Biochemist: The target is a DUF1937 domain-containing protein from the Parcubacteria group.

Target sequence: MNSQRLTTKSAGAEKSLFELALQAIKEIEVKKGSVIQFCGPISTGGFGNIDENIECISSTIQAAEKIGIPVFNQMAYERRMDLILENHTGYDYPLLEFFYKPILESGKIGALLFLPLWETSVGSKWEHDFAKSINIPVFYLEGPFIVEIRTIYEKIKSPS

Starting nanobody, numbered sequentially along its chain: QVQLVESGGGSVQPGGSLRLSCVVSGYTSTRVVIGWFRQVPGKGLEWVSGIPLRDGNTYYADSVKGRFTISQDNAKNTVYLQMNSLKPEDTAMYYCAAYILDDTTGLPTYYWGKGTQVTVSS

Structure prediction before any mutation:
């Protein structure tokens, strides 16, 4: 009768990730205007270093926020997701299924903007394919980013 | 400033091999990824392969996995793309690019070479 404890532990992490997704959706809903999400390497790919990948995506998010673009900042959830998944080995696929998928399916994200090297990241490739499958607009950044981000945002806030 | 010079392109028959070289200079940061992109006229750029210079892990597009190998020679500031089992669909202009994380802002910037032509035809 003890095999259910292992199943309960797995379900516990999945439930905790989904609860964070619901919190993130509420955060997105209170933002004014069409909200964008940046996608790029974090734990895999990119510079081959988690801290540099995080710096790259966090700096990009901050630059967009500074010019008044409403952004879902998924990096605000990084520590809590790390704690939930601290004993998970390999890539953290549960965060894709139980955190990112509900957020994207909510319809509250107006577009995904992909950083360079997203092709090297397991997570970013998943987000790319999933967004296309449910018709979320996808854009690719090549740099310098501020002009590109403004241009893309004007397209999505005023669709024709 | 940052400069990238590609070489090693040319014409080969299907099944042949070429090795592309990219000599990179003018950067002072270790926060650099060197990549290869390719473009067929009238089409968009396609990412082919990448190597972060700090840790040396290698990344490949699915279309080239098992056929292409990216490597670095730090003593020569050179990144190579060994292209084996070449197919006509590999015909393209190949560009080397450096993706560098700015030390002050943390924002990334690409620097591009001028390209080297690869032609695979019988």
């Amino acid at each position: 009768m003890n095999s259910q404890r292992l199943t309960t532990k797995s379900a516990g992490a999945e439930k905790s990730l989904f609860e964070l997704a619901l919190q993130a959706i509420k955060e997105i809903e209170v933002k004014k205007g069409s909200v964008i999400q940046f996608c790029g390497p974090i734990s895999t790919g990119g510079f081959g270093n988690i801290d540099e990948n995080i710096e790259c995506i966090s700096s990009t998010i901050q630059a967009a926020e500074k010019i008044g673009i409403p952004v879902f900042n998924q990096m605000a959830y990084e520590r809590r997701m790390d704690l939930i998944l601290e004993n998970h080995t390999g890539y953290d696929y549960p965060l894709l299924e139980f955190f990112y998928k509900p957020i994207l399916e909510s319809g509250k994200i107006g577009a995904l903007l992909f950083l360079p090297l997203w092709e090297t990241s397991v997570g970013s490739k998943w987000e790319h394919d999933f967004a296309k499958s449910i018709n979320i607009p996808v854009f690719y950044l090549e740099g310098p980013f501020i002009v590109e981000i403004r241009t893309i945002y004007e397209k999505i806030k005023s669709p024709s | 400033q940052v400069q990238l010079v590609e070489s090693g392109g040319g014409s080969v028959q299907p099944g042949g091999s070429l090795r592309l070289s990219c000599v990179v200079s003018g950067y002072t940061s270790t926060r650099v990824v060197i990549g290869w992109f390719r473009q067929v006229p009238g089409k968009g750029l396609e990412w082919v392969s990448g190597i972060p210079l700090r840790d040396g892990n290698t990344y490949y597009a699915d279309s080239v996995k098992g056929r292409f190998t990216i490597s670095q020679d730090n003593a020569k500031n050179t990144v190579y793309l060994q292209m084996n089992s070449l197919k006509p669909e590999d015909t393209a202009m190949y560009y080397c690019a450096a993706y560098i994380l700015d030390d002050t802002t943390g924002l990334p910037t690409y620097y591009w070479g001028k390209g080297t032509q690869v032609t695979v035809s019988s």

Structural biologist: Every structure and binding outcome here is computed, not measured.

Biochemist: Binder Pro108 contacts target Cys56 and Phe145, and binder Tyr110 contacts target Pro116 and Glu142. Should p.Pro108Tyr with p.Tyr110Gly be considered a gain-of-binding mutant?

Structural biologist: No, it loses much of its predicted binding. No reliable pose emerges, so the contacts cannot say which mutation is responsible.

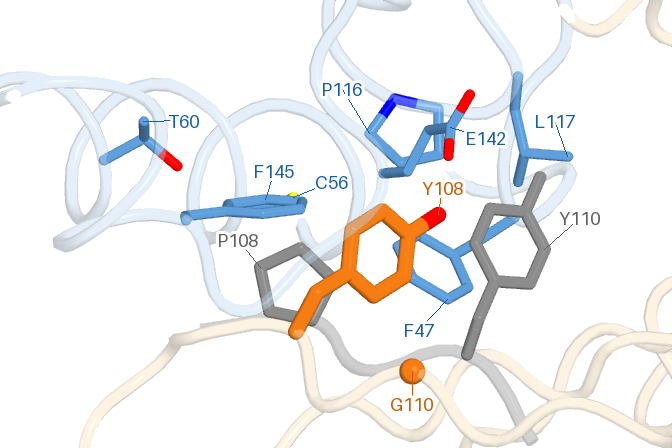
Mutations p.Pro108Tyr and p.Tyr110Gly near target Cys56, Pro116, Glu142 and Phe145, with old side chains gray, new ones orange and target residues blue. The close-ups each come from a single predicted structure, whose polar contacts are dashed; the text goes by what most predictions agree on, which may be fewer bonds.

Biochemist: Binder Arg31 touches target Glu52 and salt-bridges target Glu55; binder Leu101 touches both, plus target Phe47 and Cys56. What is the impact of p.Arg31Val with p.Leu101Val?

Structural biologist: Predicted binding strength decreases sharply, and the binder's placement becomes uncertain. Valine may lack the charge needed at 31, the reach needed at 101, or both.

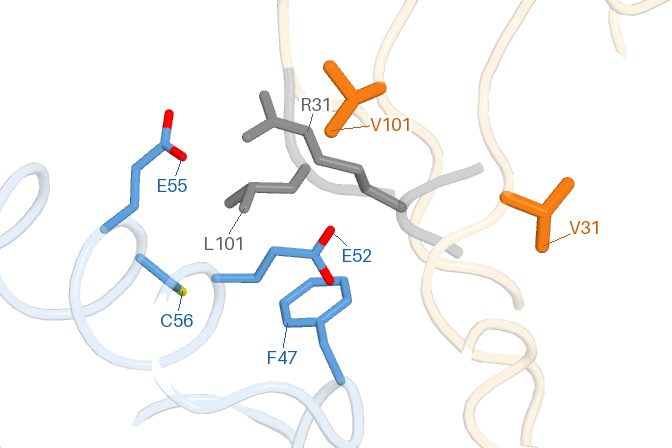
Mutations p.Arg31Val and p.Leu101Val overlaid on the baseline pose, beside target Phe47, Glu52 and Glu55.

Biochemist: Binder Pro52, like Leu101, rests against target Phe47. True or false: p.Pro52Trp with p.Leu101Tyr strengthens binding.

Structural biologist: False; modelled binding gets far weaker, with no dependable complex. Two bulky aromatics may crowd target Phe47.

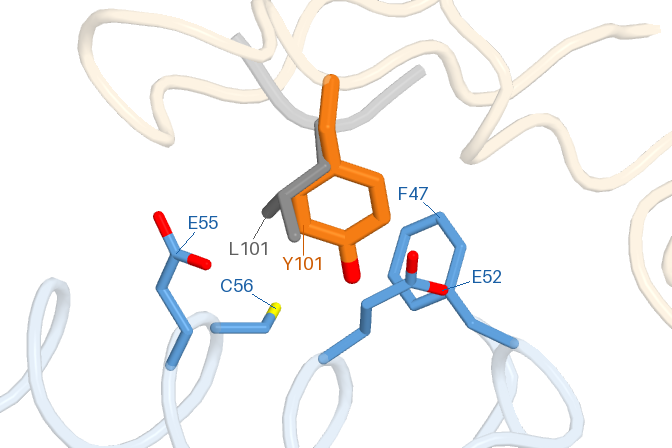
Mutation p.Leu101Tyr overlaid on the baseline pose, beside target Phe47, Glu52 and Cys56.

Biochemist: Binder Arg31 pairs with target Glu55, while binder Pro108 meets target Cys56 and Phe145. Does p.Arg31Tyr with p.Pro108Ser damage binding?

Structural biologist: It does; predicted binding suffers badly. The pose is unresolved, but losing a positive charge and a rigid nonpolar ring could each contribute.

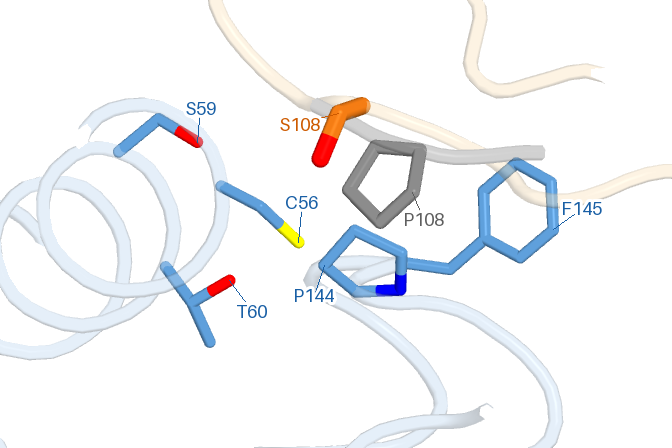
Mutation p.Pro108Ser near target Cys56 and Phe145.

Biochemist: Binder Leu107 lies against target Ser59. Would p.Leu107Met, with p.Arg31Tyr again replacing the salt-bridging arginine, make binding worse or better?

Structural biologist: Much worse, by prediction, and the new contacts cannot be trusted. Recurring losses cast suspicion on replacing binder Arg31, without clearing the methionine.

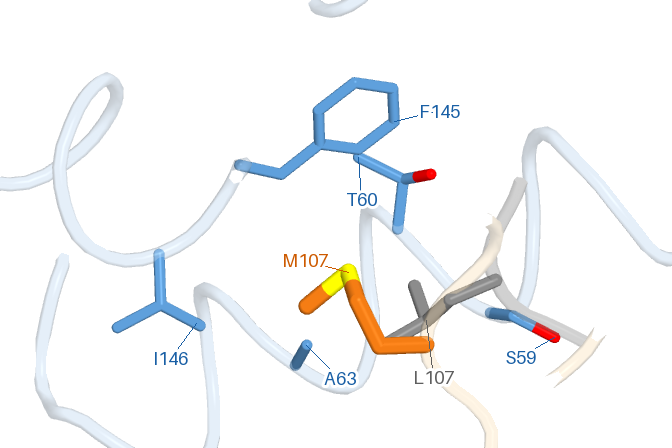
Mutation p.Leu107Met near target Ser59, Thr60 and Phe145.

Biochemist: Binder Arg54 salt-bridges target Glu52, and binder Tyr110 touches target Pro116 and Glu142. Does p.Arg54Tyr with p.Tyr110Arg leave affinity intact?

Structural biologist: Yes, predicted affinity is about the same, and the starting design remains the baseline. Binder Tyr54 finds no lasting partner, while binder Arg110 forms a salt bridge and a backbone hydrogen bond with target Glu142. One charge pair may offset the other's loss.

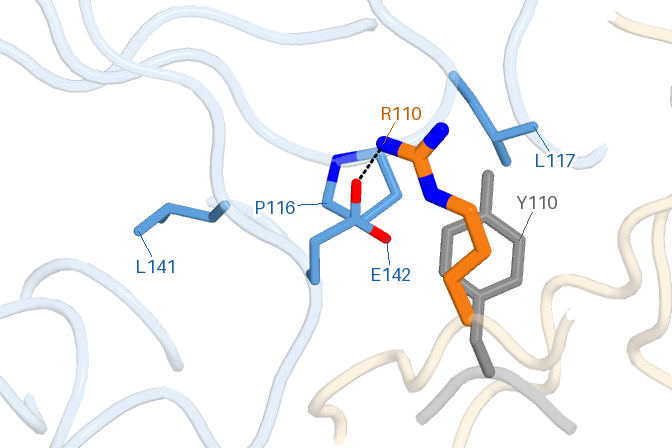
Mutation p.Tyr110Arg near target Pro116 and Glu142.

Biochemist: Binder Pro52 contacts target Phe47, and binder Tyr59 contacts target Gly45 and Thr120. Is p.Pro52Leu with p.Tyr59Phe a gain-of-binding mutant?

Structural biologist: No, computed binding falls steeply, leaving no convincing pose. In this CDR2 pair, leucine may be too large, or the tyrosine hydroxyl may matter.

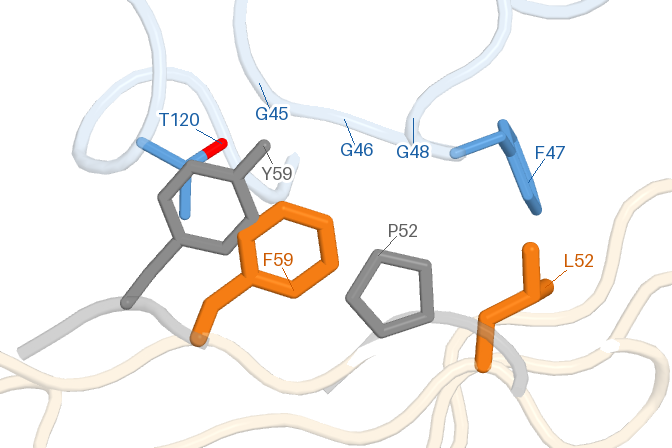
Mutations p.Pro52Leu and p.Tyr59Phe near target Gly45, Phe47 and Thr120.

Biochemist: Binder Asp55 grazes target Gly48, and binder Tyr110 leans on target Pro116 and Glu142. How does p.Asp55Ser with p.Tyr110Ser affect binding strength?

Structural biologist: Predicted strength increases, making this the baseline. Binder Ser55 brushes target Phe47 and Gly48, and binder Ser110 hydrogen-bonds to the target's Glu142 backbone, though binder Tyr99 loses target Phe47. Small polar groups may suit these target loops, but neither serine earns separate credit.

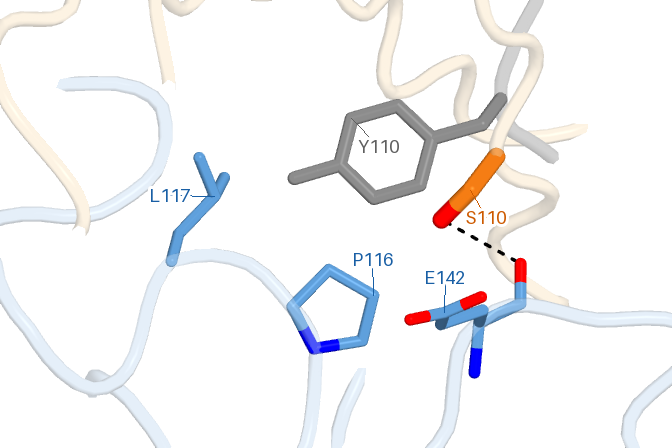
Mutation p.Tyr110Ser near target Pro116, Leu117 and Glu142.

Biochemist: Binder Tyr99 still touches target Pro116 and Leu117, and binder Arg31 meets target Glu52 and Glu55. True or false: p.Arg31Tyr with p.Tyr99Trp strengthens binding.

Structural biologist: False; predicted binding is far weaker, with no settled arrangement. The missing charge is again suspect, and tryptophan may add crowding.

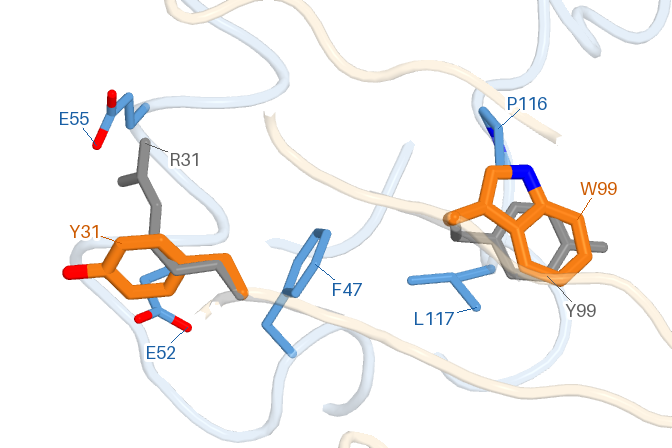
Mutations p.Arg31Tyr and p.Tyr99Trp overlaid on the baseline pose, beside target Glu52, Glu55, Pro116 and Leu117.

Biochemist: Binder Val33 contacts target Phe47 and Leu117, while binder Ser55 skims target Phe47 and Gly48. Does p.Val33Phe with p.Ser55Asn damage binding?

Structural biologist: It doesn't; modelled binding is stable, and the baseline stays. Binder Phe33 additionally reaches target Thr120, and binder Asn55 hydrogen-bonds to the target's Gly48 backbone. Why the extra contacts bring no clear benefit is unexplained.

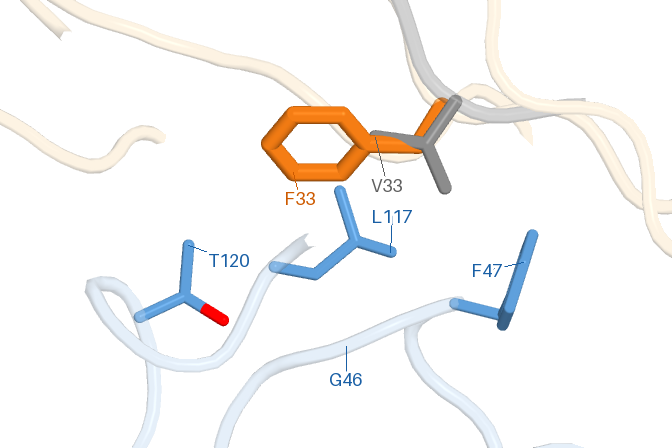
Mutation p.Val33Phe near target Phe47, Leu117 and Thr120.

Biochemist: Binder Pro52 sits against target Phe47, while binder Thr109 has no consistent target contact. Would p.Pro52Ala with p.Thr109Tyr make binding worse or better?

Structural biologist: Better, by prediction, so both join the baseline. Binder Ala52 keeps the contact, and binder Tyr109 has no steady partner either. Binder Ser55 and Tyr59 gain hydrogen bonds to the target backbone at Phe47 and Gly46, respectively. Alanine may let CDR2 settle closer, though its effect isn't isolated.

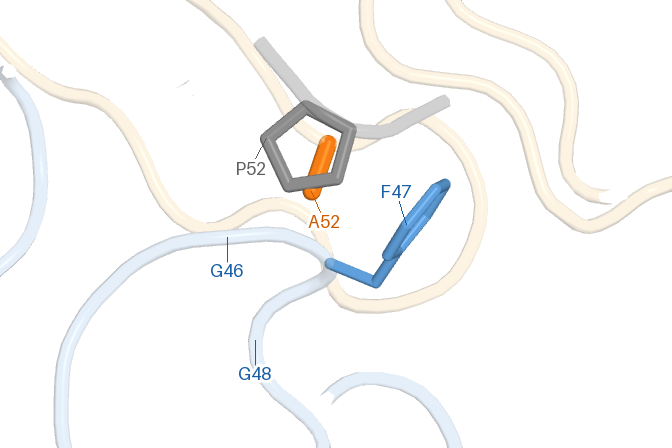
Mutation p.Pro52Ala near target Gly46, Phe47 and Gly48.

Biochemist: Binder Leu101 now contacts target Phe47, Glu52 and Cys56, and binder Ser110 bonds to the target's Glu142 backbone. Does p.Leu101Val with p.Ser110Ile leave affinity intact?

Structural biologist: No, predicted affinity drops greatly. Binder Val101 retains only target Phe47, while binder Ile110 meets target Glu142 through packing and a backbone hydrogen bond. Valine seems too short to reach the target helix, although losing the serine hydroxyl could also matter.

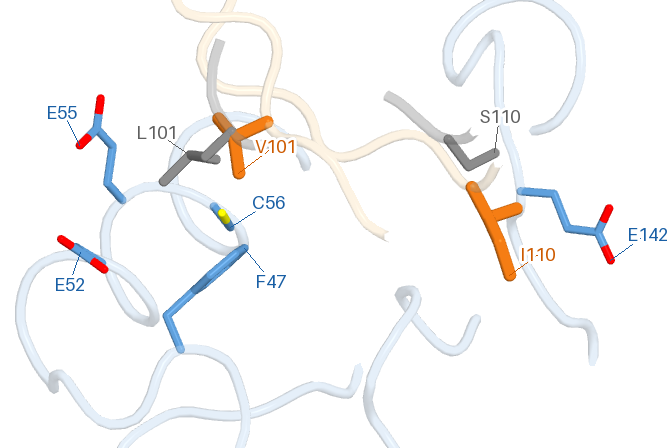
Mutations p.Leu101Val and p.Ser110Ile near target Phe47, Glu52, Cys56 and Glu142.

Biochemist: Binder Asn57 touches target Gly48, and binder Tyr99 touches target Pro116 and Leu117. Should p.Asn57Ser with p.Tyr99Val count as a gain-of-binding mutant?

Structural biologist: Yes, it gains predicted binding and becomes the baseline. Binder Val99 keeps both partners, while binder Ser57 only grazes target Gly48. Binder Arg31, Phe37 and Tyr109 pick up target Phe47, Glu119 and Gly143, respectively, though binder Ser110 loses its side-chain hydrogen bond. Trimming bulk may let the surfaces fit more snugly.

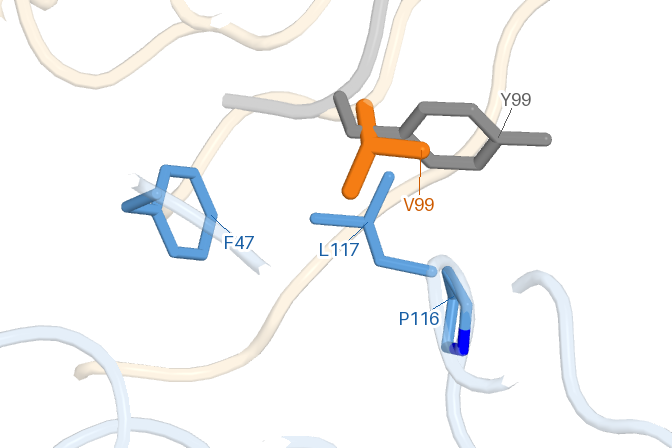
Mutation p.Tyr99Val near target Phe47, Pro116 and Leu117.

Biochemist: Binder Leu107 now contacts target Ser59, Thr60 and Phe145, and binder Tyr109 covers target Gly143 and Pro144. What is the impact of p.Leu107Asn with p.Tyr109Met?

Structural biologist: Computed binding strength decreases sharply. Binder Asn107 hydrogen-bonds to target Ser59 but loses target Thr60, and binder Met109 scarcely reaches target Pro144. The new polar contact probably cannot repay the lost packing.

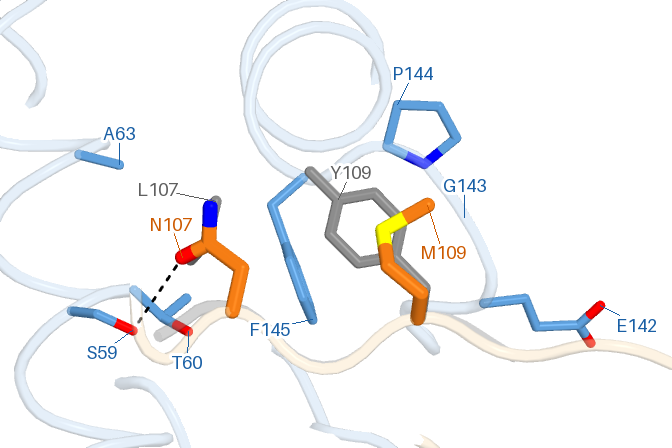
Mutations p.Leu107Asn and p.Tyr109Met near target Ser59, Thr60, Pro144 and Phe145.

Biochemist: Binder Arg31 engages target Phe47, Glu52 and Glu55, and binder Val99 meets target Pro116 and Leu117. True or false: p.Arg31Lys with p.Val99Phe strengthens binding.

Structural biologist: False; predicted binding gets weaker. Both positions keep their partners, salt bridge included, but binder Phe37, Pro108 and Tyr109 lose target Glu119, Pro116 and Gly143, respectively. A ring at 99 may prop the surfaces apart, consistent with the tyrosine and tryptophan results, though lysine could share the blame.

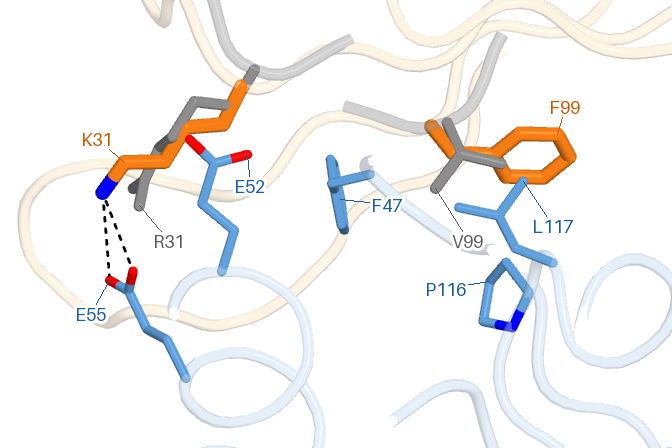
Mutations p.Arg31Lys and p.Val99Phe near target Phe47, Glu55, Pro116 and Leu117.

Biochemist: Which design is best overall?

Structural biologist: The one carrying p.Pro52Ala, p.Asp55Ser, p.Asn57Ser, p.Tyr99Val, p.Thr109Tyr and p.Tyr110Ser. It is predicted to bind far better than the start, with a confidently modelled interface.

Its sequence: QVQLVESGGGSVQPGGSLRLSCVVSGYTSTRVVIGWFRQVPGKGLEWVSGIALRSGSTYYADSVKGRFTISQDNAKNTVYLQMNSLKPEDTAMYYCAAVILDDTTGLPYSYWGKGTQVTVSS

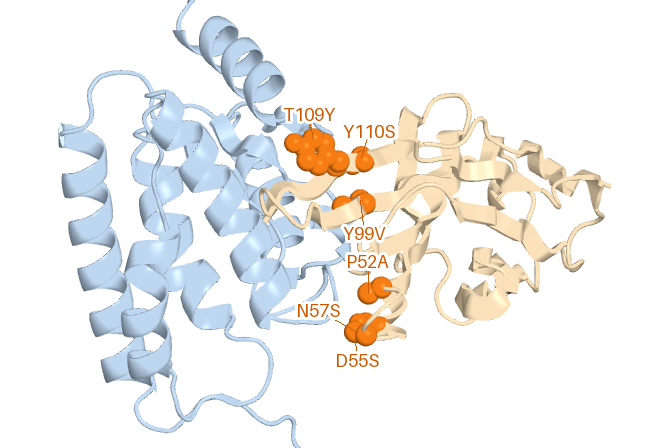
The whole final complex, target pale blue and binder pale orange, with side chains that differ from the start as orange spheres.

Biochemist: What does this target want from a binder?

Structural biologist: Because the mutations come in pairs, individual preferences are inferences. The predictions favor nonpolar packing: binder Val33, Ala52 and Leu101 around target Phe47, binder Val99 against target Pro116 and Leu117, and binder Leu107 and Pro108 against target Phe145. Binder Tyr109 covers target Pro144, and the binder's framework Phe37 and Trp47 meet target Glu119.

They also favor binder Arg31 facing the target's acidic helix, and hydroxyls at binder 55 and 59 for the backbone of the target's glycine-rich loop. Serine suits binder 110, beside target Glu142, though arginine appears tolerated, as does phenylalanine at 33.

On the binder, they argue against removing the charge at 31, replacing Leu101, Leu107 or Pro108, and putting bulky side chains at 52 or 99, where compact ones appear to let neighboring residues reach the target.